The surface of ribosome-binding factor A covered by this nanobody centred on a helix near the target's C-terminus, where nonpolar side chains lay among charged ones. It extended over the N-terminal region and neighbouring strands and loops.

Target, from Gammaproteobacteria: MPPKEFSRARRVADQLRRELAEMLLREVNDPRFAGVTLSEVEVSRDLSHAKVFVTLPADADVTATIKALNNASGYLRRGLAQRLHLRYLPQLRFKHDTALERAHRLSELIDRAVAEDERRGRGPGGRGDGREG

Starting nanobody: QVQLVETGGGLVQAGGSLRLSCAASGNIANANILGWYRQAPGKQRELVAAIDSGGFAIYADSVQGRFTISRDNAKNAVYLQMNSLTPEDTAVYFCNAIFYYSRIDGDVPIYWGQGTQVTVSS

Backbone model:
């Protein structure tokens, strides 16, 4: 059974991804953010921090764009709080989400999960603690 | 609770194609990662392909460009399209689902299917 903080973190991450994407598209008219697309949002277990992974146009100045997004993070966070009517939101940190970074992140998560499963004796042909019934 | 059942395996000639399907008895829309692994006789289990909740996929080098993973949350299923098959692709193929739960003891539930045999003849 997942802990409440983890389940809430996933729900908050989904909510932030949707609302921040709409806000960047419709309300923030800053040429530095042209073509920025959100790919993934990860929220910490205590809901205090959020990593916001973004993709950029091929010709974008990546360093400058990420720096600009992070410099604007307080402004963006306040706008999100108003849209969501929440007393607190995670602090935002923007990161460039290259295909290589996404692949590394996914591979690391898979490796950690499978290693933990093998340590507990679960795997193909074994019995898992999450067994049906 | 999630049970996974693979179908679509069988015997195919080299150069042929197969499409594996994995049907889930629980809601896999909440799974962080859905994947396919394979194990050939005398070899270690290896990752073939995985796809995250946003649709981003990764592949083993040996299958890149030939295999495609996809997920259909409405049908509660994950698929593996296998093209240009070679005898080295012969293995039992397993579907899995990973639910990320960072705060529970030993807390990343992984569910595995029973496996489906794929045999590629020369």

All structures and binding effects were predicted by computation, and none was measured experimentally. Each candidate was made from, and compared with, the working design, meaning the best so far. Residues were numbered sequentially along each chain, not by an antibody scheme. The starting nanobody could not be placed reliably on the target.

## Candidate 1

Changing isoleucine 58 to leucine in CDR2 left predicted binding about the same. Neither isomer gave a trustworthy pose, so their contacts could not be compared.

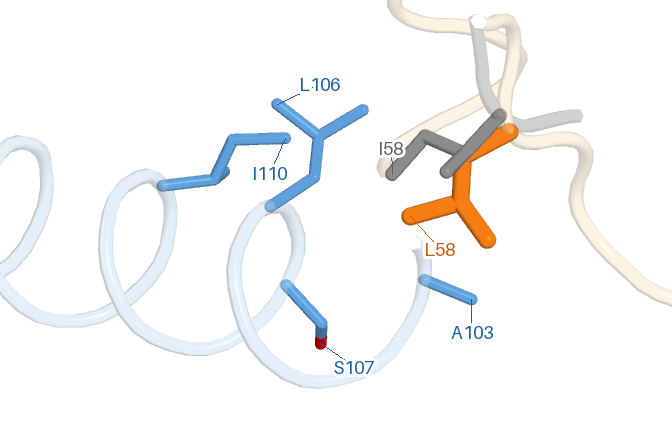
Isoleucine 58 (gray, old) to leucine (orange, new), with target Ala103, Leu106, Ser107 and Ile110 (blue). Here and below, any dashes link polar atoms that lie close in one sampled model; the text follows the consensus of the predictions, so the two can differ.

## Candidate 2

In CDR3, tyrosine 101 to isoleucine brought no predicted change. Exchanging the aromatic ring for a branched aliphatic group left the binder's placement uncertain.

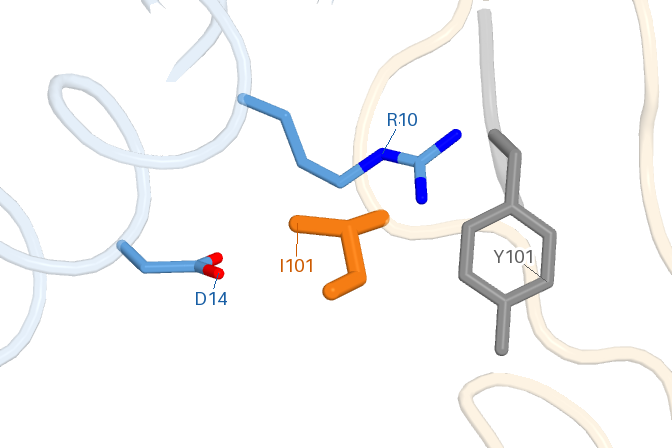
Tyrosine 101 to isoleucine, overlaid on the new pose, with target Arg10 and Asp14.

## Candidate 3

Isoleucine 33 to tryptophan in CDR1, with tyrosine 101 to phenylalanine, was predicted to be neutral. Adding bulk at one site and removing a hydroxyl at the other produced no dependable interface.

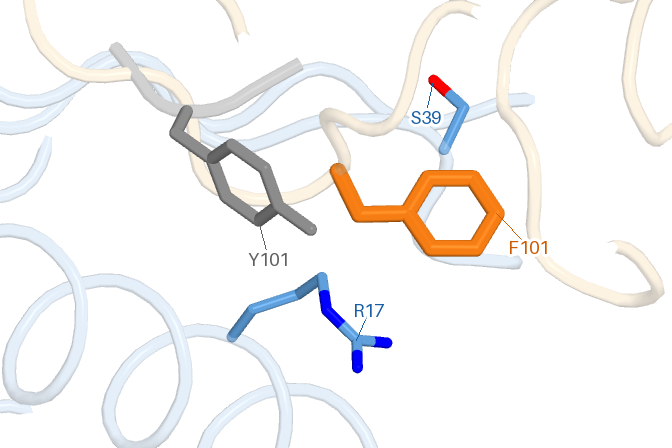
Tyrosine 101 to phenylalanine, overlaid on the new pose, with target Arg17 and Ser39.

## Candidate 4

Isoleucine 104 to histidine in CDR3 made little predicted difference. The pose remained unresolved with the more polar side chain.

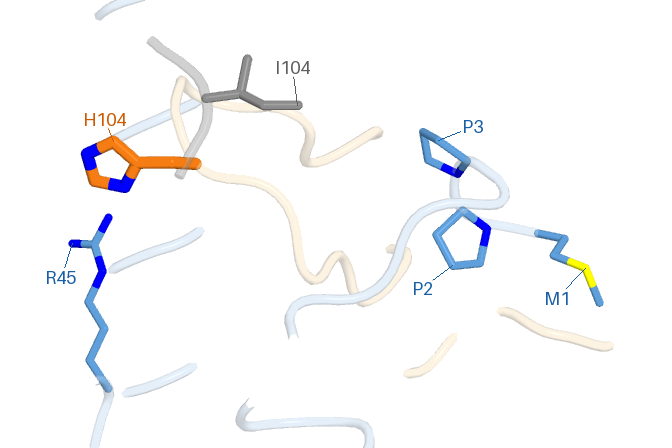
Isoleucine 104 to histidine, with target Met1, Pro2, Pro3 and Arg45.

## Candidate 5

After aspartate 105 to phenylalanine, predicted binding stayed level. Trading a CDR3 charge for a hydrophobic ring did not settle the binder on the target.

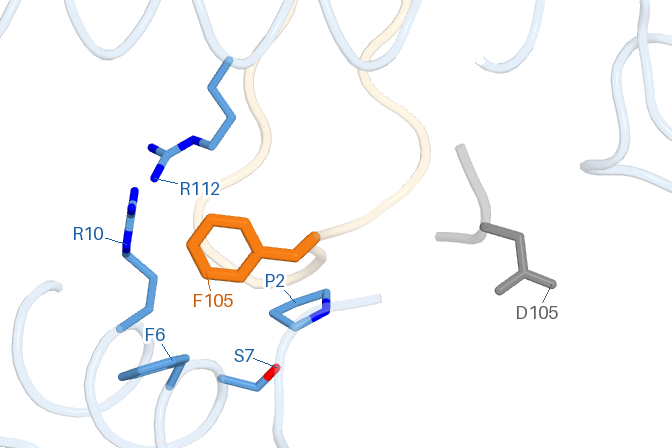
Aspartate 105 to phenylalanine, overlaid on the new pose, with target Phe6, Arg10 and Arg112.

## Candidate 6

Asparagine 30 to arginine in CDR1, paired with aspartate 105 to glutamate, gave neither a predicted gain nor a loss. The added positive charge and longer acid yielded no interpretable contacts.

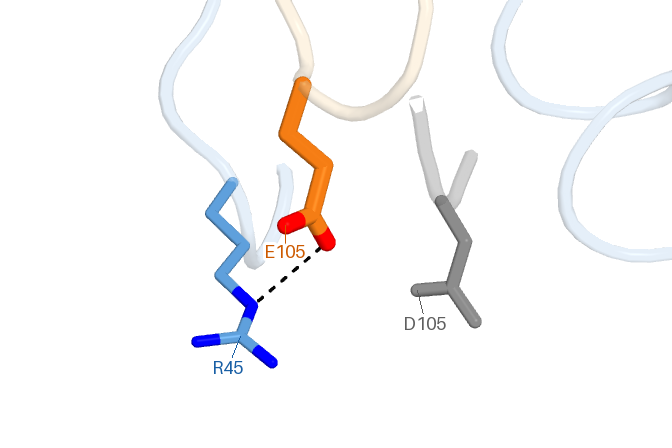
Aspartate 105 to glutamate, overlaid on the new pose, with target Arg45.

## Candidate 7

Arginine 103 to isoleucine in CDR3 also left the prediction essentially unchanged. The pose was still doubtful without this charge, and the starting sequence remained the working design.

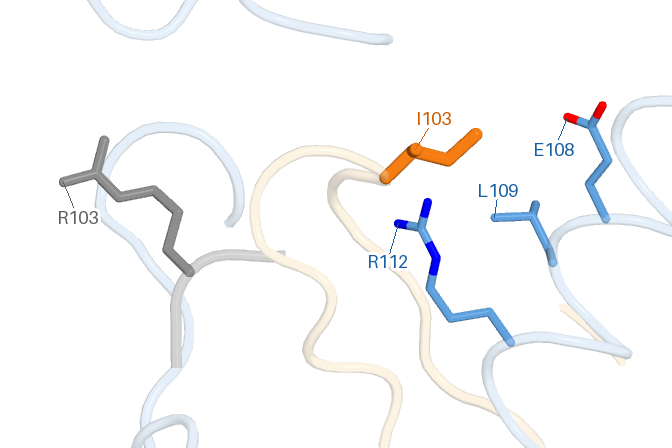
Arginine 103 to isoleucine, overlaid on the new pose, with target Glu108, Leu109 and Arg112.

## Candidate 8

Isoleucine 110 to valine and tyrosine 111 to leucine, at the end of CDR3, produced a predicted gain. A credible pose emerged, with binder Val110 against Ala113 and Asp117 of the target helix, while binder Leu111 made no persistent contact. Smaller side chains may have let the helix approach more closely, although neither substitution was tested alone. Both were carried forward.

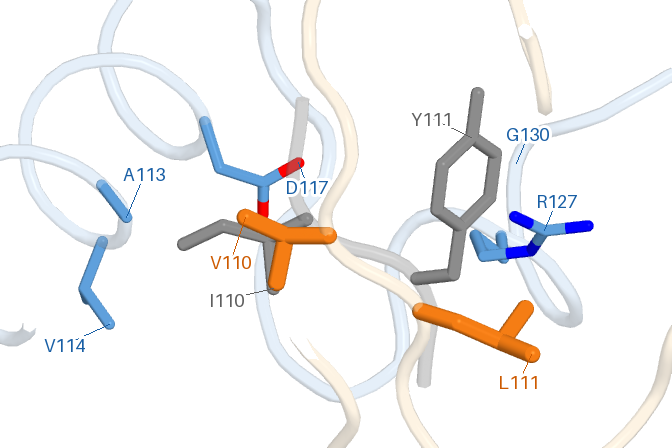
Isoleucine 110 to valine and tyrosine 111 to leucine, with target Ala113, Val114 and Asp117.

## Candidate 9

Phenylalanine 99 to tyrosine and valine 108 to threonine, both in CDR3, had no appreciable predicted effect. The pose shifted, and binder Thr108 rested against target Ala113, which valine had only grazed. Neither ring at position 99 engaged the target consistently. The pair was not kept.

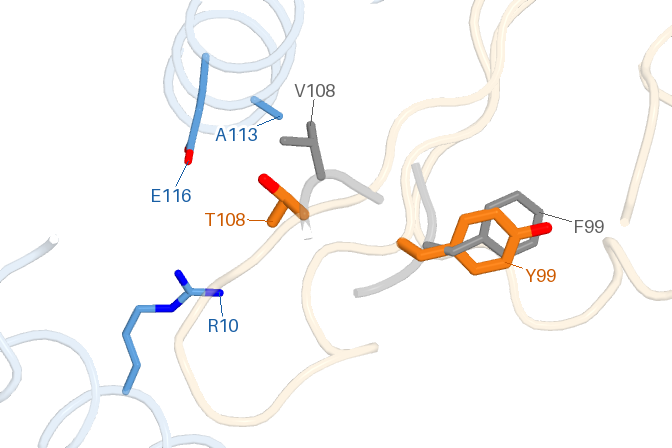
Valine 108 to threonine and phenylalanine 99 to tyrosine, overlaid on the new pose, with target Arg10, Ala113 and Glu116.

## Candidate 10

With tyrosine 101 to alanine and valine 108 to tryptophan, predicted binding held steady. The tyrosine had lain against target Asp14, whereas alanine, in a shifted pose, merely brushed target Arg10. Tryptophan reached both Leu109 and Ala113 on the target helix. Packing added at one site may have offset that removed at the other, and the working design stood.

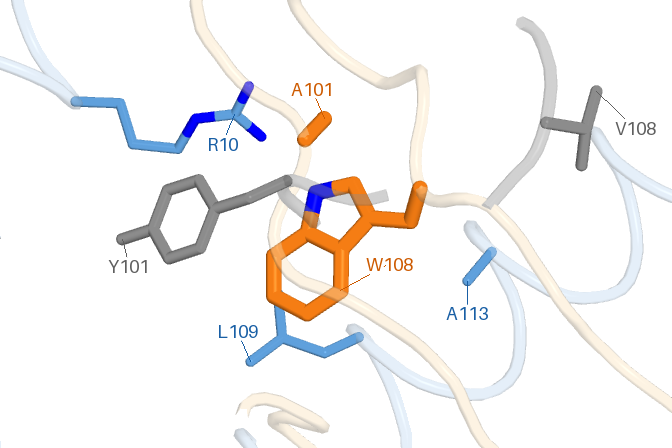
Valine 108 to tryptophan and tyrosine 101 to alanine, overlaid on the new pose, with target Arg10, Leu109 and Ala113.

## Candidate 11

Isoleucine 58 to glutamine in CDR2, with aspartate 107 to glutamine in CDR3, caused a predicted loss. Binder Ile58 had covered target Ala103, Leu106 and Ser107, while Asp107 had no stable partner. The candidate lacked a reliable pose and was discarded. A polar amide probably suited that largely nonpolar patch poorly, though the substitution at 107 could have contributed.

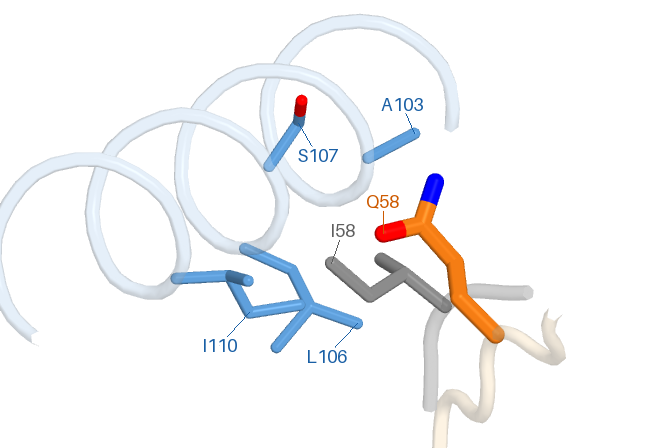
Isoleucine 58 to glutamine, with target Ala103, Leu106, Ser107 and Ile110.

## Candidate 12

Asparagine 32 to aspartate in CDR1 gave a predicted gain and was retained. Asparagine had made no lasting contact, but the pose moved and aspartate lightly touched target Arg10. Since the two side chains are almost the same size, charge attraction was a plausible explanation.

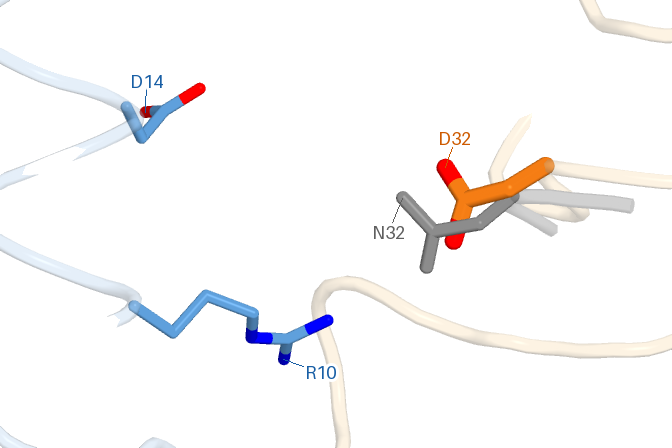
Asparagine 32 to aspartate, with target Arg10 and Asp14.

## Candidate 13

Combining arginine 103 to threonine with isoleucine 104 to phenylalanine led to a predicted loss. Binder Arg103 had skimmed target Glu5, Phe6 and Ser7, and binder Ile104 had leaned on that same glutamate. Afterwards the pose became uncertain, and the pair was dropped. Removing a positive charge near an acid, introducing a bulky ring, or both may have been responsible.

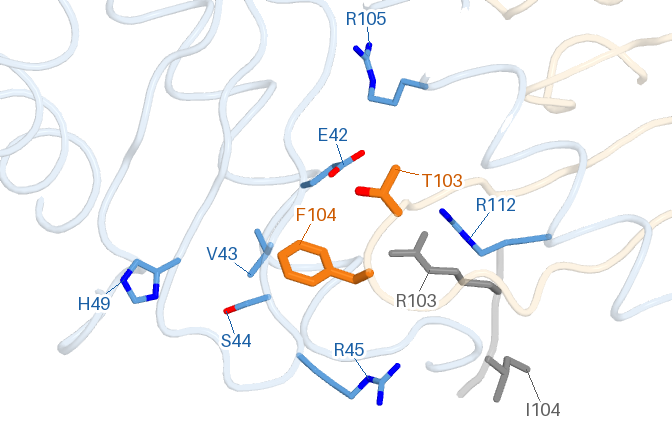
Isoleucine 104 to phenylalanine and arginine 103 to threonine, overlaid on the earlier pose, with target Glu42, Val43, Ser44 and Arg45.

## Candidate 14

Isoleucine 98 to valine and glycine 106 to arginine, both in CDR3, resulted in a large predicted loss. Binder Ile98 had fitted against target Ile110 and Ala113, whereas Gly106 had no regular contact. The binder could no longer be placed with confidence. Valine may have loosened the hydrophobic packing, or the loop may have needed the flexibility of glycine. Neither substitution was kept.

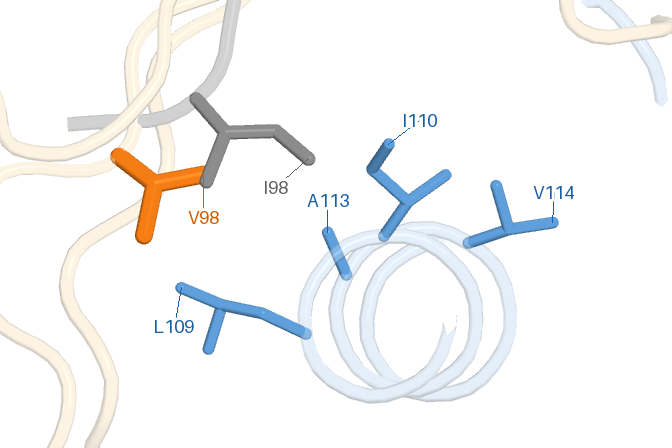
Isoleucine 98 to valine, with target Leu109, Ile110, Ala113 and Val114.

## Candidate 15

Proline 109 to valine in CDR3 yielded a predicted gain and entered the working design. Neither residue held a contact with the target, but the pose changed. The backbone of binder Asn30 gained a hydrogen bond to target Arg10, and binder Tyr100 formed hydrogen bonds to the backbone of target Leu109 and Ala113. Binder Phe56 and Tyr101 lost their packing against target Ala99 and Arg10, respectively. The benefit appeared indirect, perhaps arising because the loop could rearrange without the proline ring.

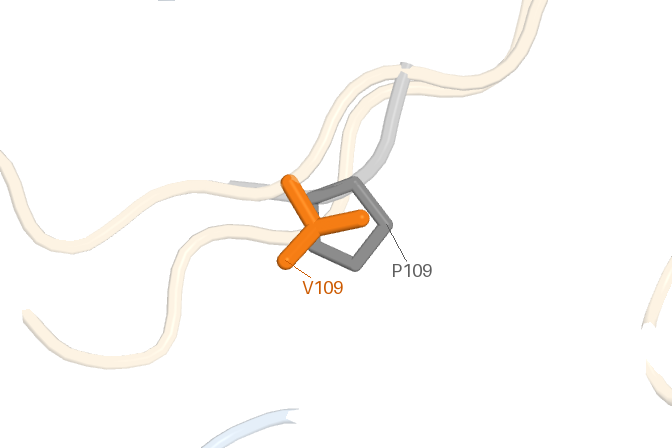
Proline 109 to valine, with no target residue near enough to be drawn.

## Candidate 16

Tyrosine 101 to glutamine together with valine 108 to proline brought a predicted gain, and both were kept. Tyrosine had rested on target Pro2 and Phe6, whereas glutamine lay against target Ser7 and made a backbone hydrogen bond to it. Proline preserved valine's packing with target Ala113 and Glu116 but, having no amide hydrogen, could not donate a backbone hydrogen bond; the backbone bond to target Arg120 disappeared, possibly just through a change in loop shape.

Elsewhere, binder Tyr100 gained packing and a hydrogen bond with target Arg112 while losing its backbone bond to target Arg10. Binder Arg103 also ceased to lie close to the like charge of target Arg105. A better-seated loop with less repulsion could explain the result, but neither substitution could be credited alone.

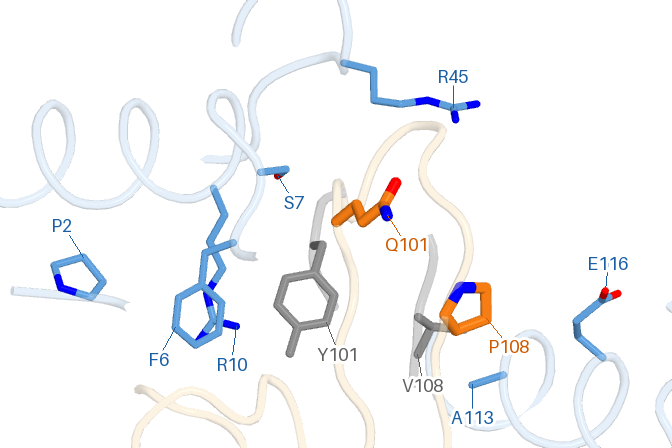
Tyrosine 101 to glutamine and valine 108 to proline, with target Pro2, Phe6, Ser7, Ala113 and Glu116.

## What the predictions favored

Candidate 16 was the best design overall, with a confidently modelled interface and a large predicted gain over the start. Its new residues were Asp32, Gln101, Pro108, Val109, Val110 and Leu111.

Final nanobody: QVQLVETGGGLVQAGGSLRLSCAASGNIANADILGWYRQAPGKQRELVAAIDSGGFAIYADSVQGRFTISRDNAKNAVYLQMNSLTPEDTAVYFCNAIFYQSRIDGDPVVLWGQGTQVTVSS

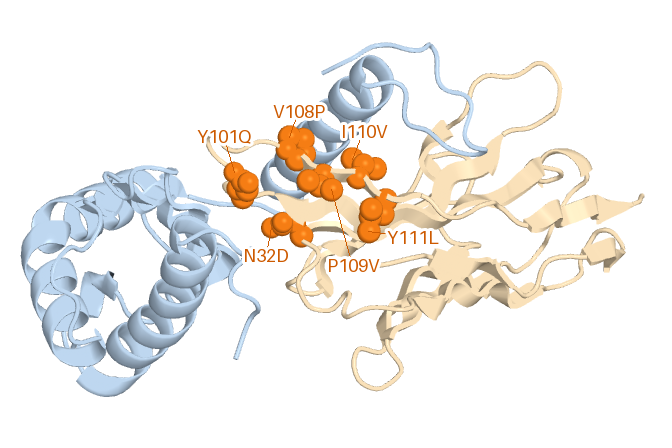
The final complex, with the target pale blue, the binder pale orange and the side chains that differ from the start as orange spheres.

The predictions favored nonpolar cover for the target helix from Ala103 to Val114, supplied by binder Ile33, Ile58, Ile98, Pro108 and Val110, alongside the aromatic Tyr37 and Phe56. Binder Tyr100 combined packing with hydrogen bonding on the same helix. Several of these positions were never varied, so their roles rested on modelled contacts alone.

Around this core, the models favored complementary charges. Binder Asp32 and Asp52 formed salt bridges with target Arg10 and Arg102, and binder Arg45 and Arg103 with target Glu118 and Glu40, respectively. Binder Ser102, Ile104 and Asp105 held the target stretch from Glu42 to Arg45 through packing and backbone hydrogen bonds. Binder position 101 did not need an aromatic ring, and at 109 valine was preferred to proline despite making no steady contact.

The changes to avoid, each implicated only as part of a pair, were a polar residue at binder position 58, a shorter one at 98, removal of the charge at 103 or 107, an aromatic ring at 104 and arginine in place of glycine at 106.